# Side-chain replacements in a minibinder against a molybdopterin synthase sulfur carrier subunit

A tryptophan on a loop is the most distinctive residue of this site on the molybdopterin synthase sulfur carrier subunit from unclassified Betaproteobacteria. The site also includes a few strands and the C-terminal tail.

Target sequence: MKVILRGTLTEGAPRQEFELPREGNMTREELLTSLSAQVPGLDRYLKAAARKGTPVAIMVVADGNWVHPGDSIRADAEVELCPPISGG

Starting binder, a 92-residue helical protein: SERDRKVSEVFRLLDELREYLDDSPEGRRMAINIDQLREIFERLVRSRRLTERFIKEMARFLLEAVESAKADGVIDAAKAESLIRRIERVIA

Folding the sequences together gives this model.
């Protein structure tokens, strides 16, 4: 699985593109959690969403499809992550 | 069609939000994310995977953006309120 950070999610991250070795599908939530340790901007949004009890507001696009909360992503997908529009 | 009109309105509203942002560091960061979002929305629309649900989700994402811009003070409050009312009509 190839993951590409978009917009201001790149800030503080070690790289813009990540390779996640994967043998099976993963959910949207599993993907975001697995990257959170390496992407400070993503971790911040996940923590905020957990405090609110709502799905995290990151846009996830896999192979040209908008991935909604609870959806699965193919192990060989090319995934883009885009933050919500915010100044902070 | 009704869906085409709503999509066009979402893109107009996105472009207006971009235009109204001030030149602060916060405004510039929002502009970066708006430009990225616009590119992604364009690709999704070109794939013709439009549903009423998808259009409303685009509009809700934009609504949160305008509310954030207003809260951060990077957009005139009256302009923000005008955008919010128009976005809410798309969602309704």
């Amino acid at each position: 699985m190839k993951v590409i950070l978009r917009g201001t999610l790149t800030e503080g991250a070690p790289r813009q593109e990540f390779e996640l070795p994967r043998e099976g599908n993963m959910t949207r939530e599993e993907l975001l959690t697995s990257l959170s340790a390496q992407v400070p901007g993503l971790d911040r949004y996940l923590k905020a969403a957990a405090r609110k009890g709502t799905p995290v507001a990151i846009m996830v696009v896999a192979d040209g499809n908008w991935v909604h909360p609870g959806d699965s992503i193919r192990a060989d997908a090319e995934v883009e992550l885009c933050p919500p529009i915010s100044g902070g | 069609s009704e869906r085409d009109r709503k999509v066009s309105e979402v893109f107009r509203l996105l472009d207006e939000l971009r235009e109204y942002l001030d030149d602060s560091p916060e405004g510039r960061r929002m502009a970066i994310n708006i430009d990225q979002l616009r590119e992604i929305f364009e690709r999704l629309v070109r794939s013709r995977r439009l549903t009423e649900r998808f259009i409303k989700e685009m509009a809700r994402f934009l609504l949160e953006a305008v509310e954030s811009a207003k809260a951060d003070g990077v957009i005139d409050a009256a302009k923000a309120e005008s955008l919010i009312r128009r976005i809410e009509r798309v969602i309704a």

All structures were modelled, and each effect came from comparing predicted interfaces, with nothing measured. Every mutant was built on and judged against the reference, meaning the best design up to that point. Replacements are always in the binder.

## R29L and Q36K

The first mutant changed R to L at position 29 and Q to K at position 36, both in helix 2. R29 had touched the target's T8, paired with its E11 and hydrogen-bonded to its G87 backbone, while Q36 lay against the target's R6 and C82.

It was a much poorer predicted binder. L29 reached only the target's G87, K36 had no stable partner, and the binder's N33 lost its hold on the target's T8. Losing the salt bridge and putting a positive charge near the target's R6 may both have contributed.

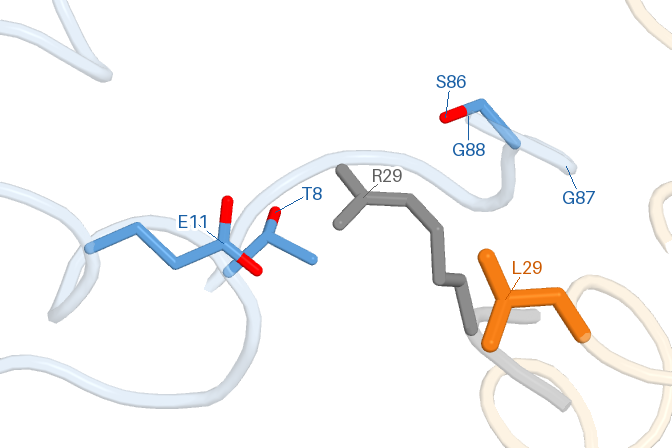
R29L beside the target's T8, E11 and G87, with the old side chain gray, the new one orange and target residues blue. Here and below, any dashes link polar atoms that lie close in one sampled model; the discussion ignores those that don't recur across predictions.

## I40V

Next came I to V at position 40, where helix 2 rested on the target's C82. Predicted binding hardly moved. Valine touched the target's M59 and C82, so a slightly smaller hydrophobic residue apparently sufficed.

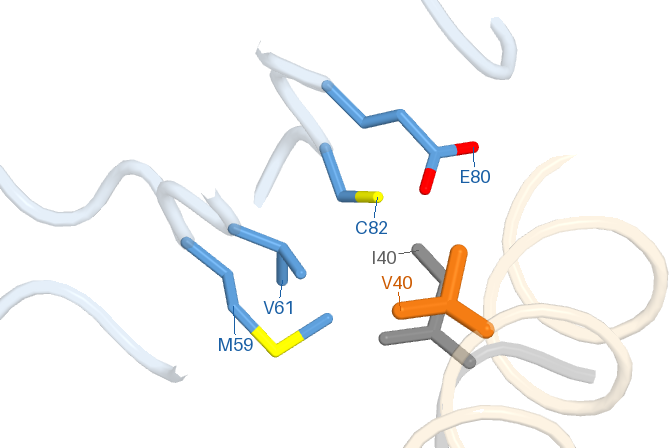
I40V near the target's M59, V61, E80 and C82.

## R49K

R to K at position 49 altered a loop residue that hydrogen-bonded to the target's N65. The replacement was expected neither to help nor to hurt. Lysine made no lasting contact, suggesting that the bond was dispensable.

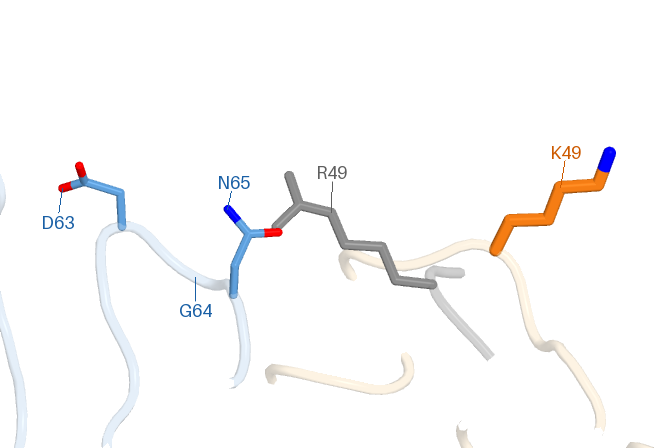
R49K alongside the target's D63, G64 and N65.

## A65G

A to G at position 65 removed a helix 3 methyl group that lay against the target's I85. This mutant was a much better predicted binder and became the reference.

Glycine only grazed that isoleucine, but the binder's L17 now reached it, and the binder's I32 met the target's T8. Glycine usually costs helix stability, yet here the extra room may have let the target's tail settle between the helices.

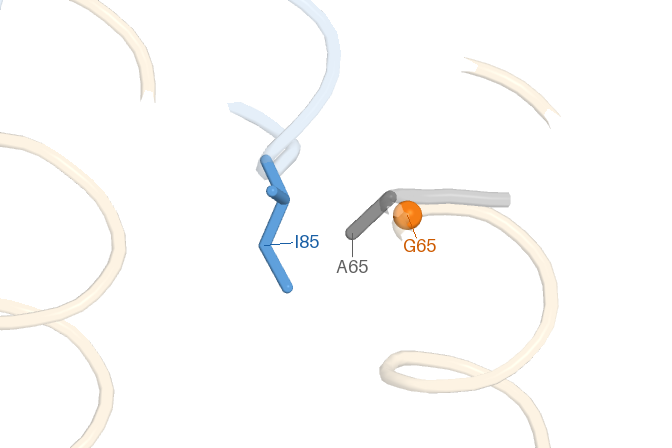
A65G next to the target's I85.

## I34V, E57D, F61G and S68A

This mutant combined I to V at position 34, E to D at 57, F to G at 61 and S to A at 68. On the target, I34 had touched I85, E57 both W66 and H68, F61 the hydrophobic M59, W66 and P84, and S68 the tail's S86.

Together they were expected to hurt. V34 and A68 kept their partners, and D57 still bonded to the target's H68, but G61 lost all the ring's contacts. The resulting hydrophobic gap was a plausible cause, though not an isolated one.

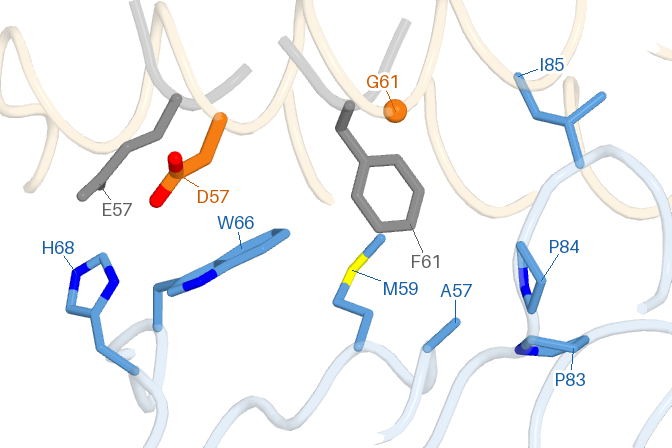
F61G and E57D facing the target's M59, W66, H68 and P84.

## N33S and R43Q

Helix 2 received N to S at position 33 and R to Q at 43. N33 had hydrogen-bonded to the side chain and backbone of the target's T8. R43 had paired with the target's E80, despite the like-charged R6 nearby.

A much weaker binder was expected. Serine merely brushed the tail, glutamine found no partner, and the binder's R29 lost its salt bridge. Serine was probably too short to replace the amide's bonds, and neutral glutamine could not form an ion pair.

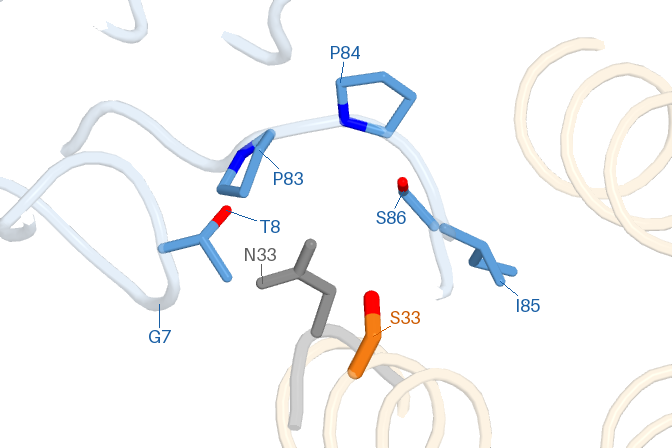
N33S among the target's T8, P83, P84 and I85.

## I32T and S68A

I to T at position 32 came with S to A at 68. The old residues had touched the target's G7 and T8, and its S86, respectively. The prediction stayed about level. T32 retained only the target's G7 and A68 scarcely reached its S86, so the lost contacts seemed minor.

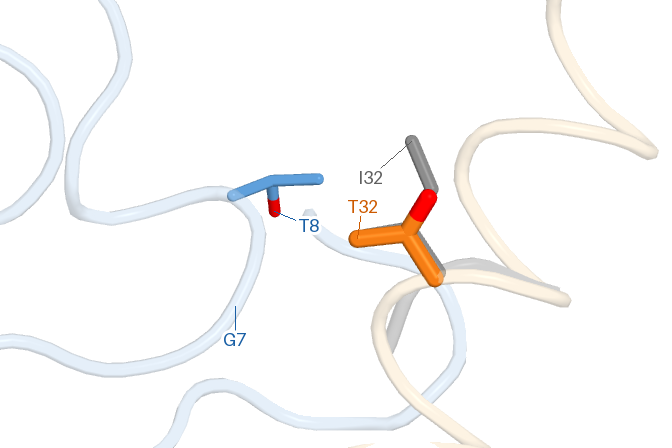
I32T beside the target's G7 and T8.

## L14F and F54E

Here the replacements were L to F at position 14, in helix 1, and F to E at 54, in helix 3. L14 had grazed the target's I85, and F54 had leaned on its W66.

The pair gave a better predicted binder and was carried forward. F14 remained marginal, while E54 kept the tryptophan contact and hydrogen-bonded to the target's H68. The binder's L37 also gained the target's C82 and P84. The new bond may have helped, but neither replacement was tested alone.

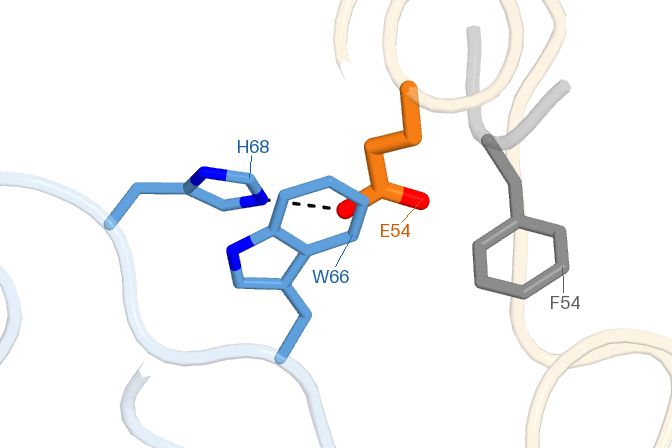
F54E with the target's W66 and H68.

## R29T, I32Q, R43N and E57M

This mutant took R to T at position 29, I to Q at 32, R to N at 43 and E to M at 57. The arginines had paired with the target's E11 and E80, I32 had touched its G7 and T8, and E57 its W66.

Binding was expected to weaken. T29 and Q32 barely reached the target and N43 had no steady contact, although M57 touched the target's W66 and H68. A new bridge from the binder's E39 to the target's R6 apparently could not offset the two lost.

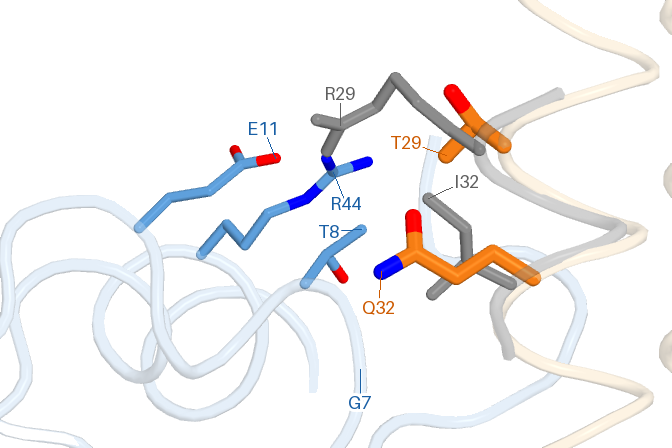
R29T and I32Q near the target's G7, T8, E11 and R44.

## I32V, F41L, R49Q and E54R

The next set was I to V at position 32, F to L at 41, R to Q at 49 and E to R at 54. On the target, I32 had touched G7 and T8, R49 had bonded to the G64 backbone, and E54 had engaged W66 and H68. F41 had no steady partner.

The result was a poorer predicted binder. V32 lost the target's T8, but Q49 gained hydrogen bonds, R54 kept glutamate's contacts and L41 stayed out of the interface. These contacts did not explain the decline.

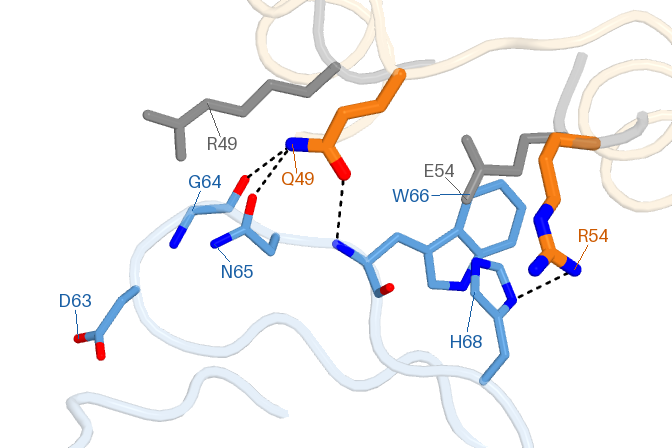
R49Q and E54R along the target's G64, N65, W66 and H68.

## L37F and L62F

L to F at position 37 was paired with L to F at 62. L37 had nestled among the target's M59, C82, P84 and I85, while L62 only skimmed its I85.

These were expected to hurt badly. F37 kept just the target's M59 and I85, and F62 now pressed on that isoleucine too. The rings probably crowded a patch that leucine already fitted.

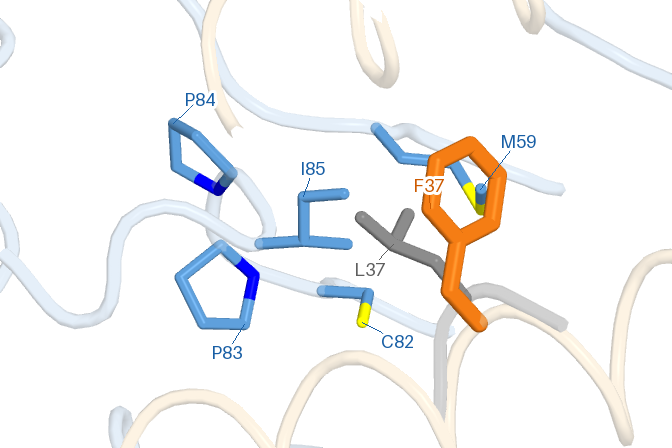
L37F amid the target's M59, C82, P84 and I85.

## M30V, R43Y, L44Y and L50M

This mutant carried M to V at position 30, R to Y at 43, L to Y at 44 and L to M at 50. M30 had touched the target's I85 and S86, R43 had paired with its E80, and both leucines had met its W66.

It was expected to be a far weaker binder. V30 and M50 kept their partners, Y44 shifted to the target's V61 and G64, and Y43 found none. Losing the salt bridge again was a likely contributor, possibly alongside tyrosine's bulk at 44.

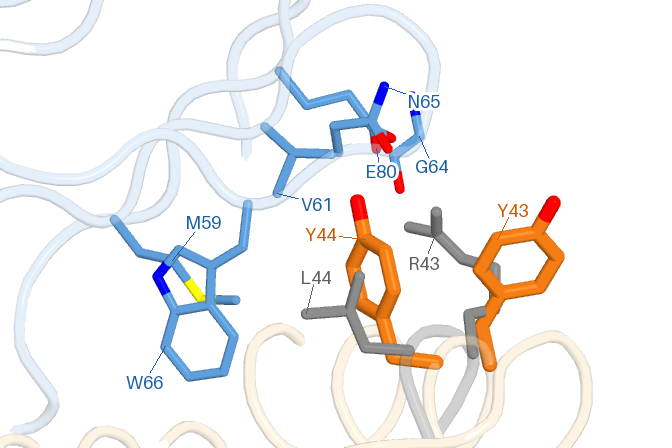
L44Y and R43Y near the target's V61, G64, W66 and E80.

## Q36A, L50I, F61I and A77P

Q to A at position 36 accompanied L to I at 50, F to I at 61 and A to P at 77. On the target, Q36 had touched R6 and G7, L50 W66, and F61 M59 and P84. A77, in helix 4, had no partner.

A stronger binder was expected, and all four entered the reference. A36 still touched the target's R6, I61 met its W66, and I50 and P77 made no steady contact. The binder's E39 gained a salt bridge to the target's R6, perhaps because alanine left room, though the credit could not be divided.

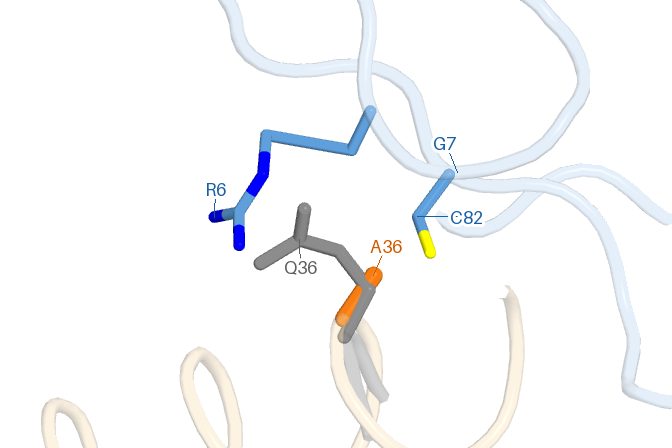
Q36A beside the target's R6, G7 and C82.

## R49K and E54Q

R to K at position 49 returned with E to Q at 54. R49 now bonded to the target's D63 backbone, and E54 to its H68. The mutant was an equally good predicted binder, more or less. Both bonds survived, suggesting that position 54 did not need a negative charge.

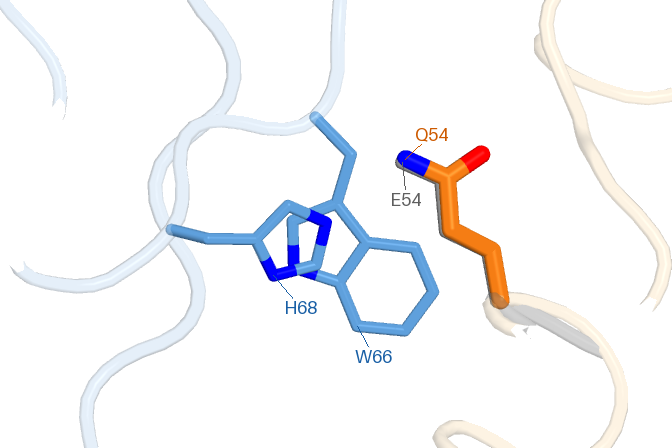
E54Q facing the target's W66 and H68.

## L17Y, E39A, E54V and E57D

These replacements were L to Y at position 17, E to A at 39, E to V at 54 and E to D at 57. On the target, L17 had grazed I85, E39 had paired with R6, E54 had engaged W66 and H68, and E57 had touched W66.

The combination was expected to hurt. Y17 lay against the target's I85, V54 kept only its W66, and D57 bonded to its H68 instead. A39 lost the salt bridge, which may have mattered, as may the reduced packing on the target's M59.

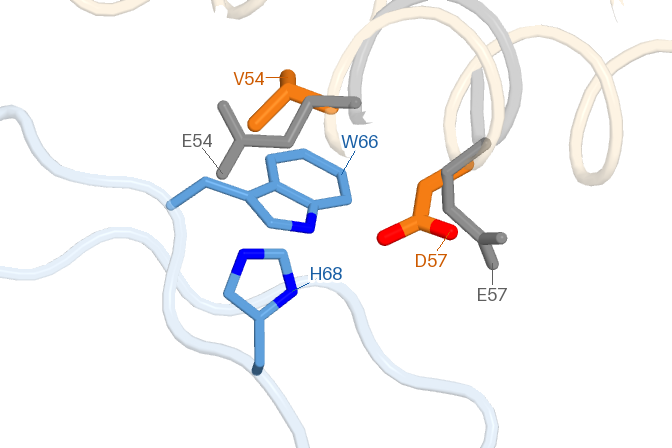
E54V and E57D by the target's W66 and H68.

## I34S, E39N, E54Y and G65L

This mutant had I to S at position 34, E to N at 39, E to Y at 54 and G to L at 65. I34 had rested on the target's I85, which G65 barely met. E39 had paired with the target's R6, and E54 had bonded to its H68.

A much poorer predicted binder resulted. S34 and N39 lost their partners, while Y54 lay against the target's W66 and H68. L65 contacted the target's I85, but the binder's M30 and N33 lost it. Leucine may have displaced the tail, consistent with glycine's earlier benefit.

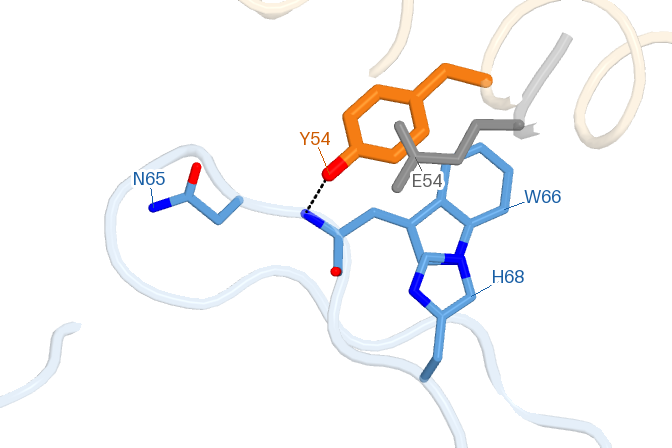
E54Y near the target's N65, W66 and H68.

## What the predictions favor

The best design carried L14F, Q36A, L50I, F54E, F61I, A65G and A77P. It was a much better predicted binder than the start, with a confidently modelled interface.

Final binder: SERDRKVSEVFRLFDELREYLDDSPEGRRMAINIDALREIFERLVRSRRITEREIKEMARILLEGVESAKADGVIDPAKAESLIRRIERVIA

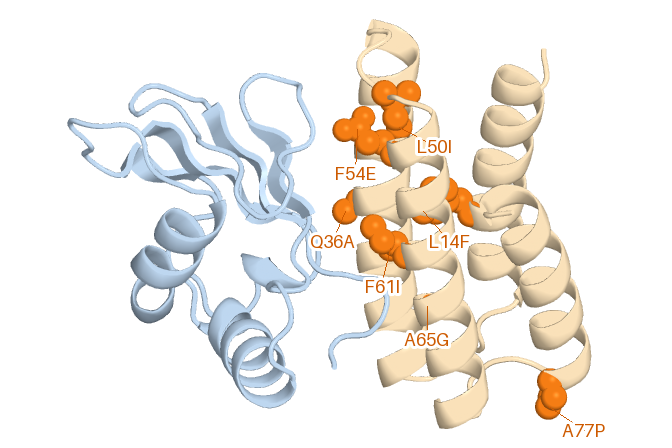
The final complex, with the target pale blue, the binder pale orange and side chains differing from the start as orange spheres.

The predictions favor a hydrophobic cradle for the target's M59, C82, P84 and I85, built from the binder's M30, I34, L37 and I40 or V40, with glycine at 65 leaving room. They also favor polar anchors along helix 2: N33 for the target's T8, and R29, E39 and R43 for its E11, R6 and E80. Around the target's W66, they favor hydrophobic residues at binder positions 58 and 61, with E or Q at 54 to bond to the target's H68.

The changes to avoid appear to be bulk at 37, 62 or 65, an empty position 61, lysine at 36 and loss of the helix 2 anchors. Most of those warnings came from combined replacements, so the clearest single lesson is to leave space for the target's I85.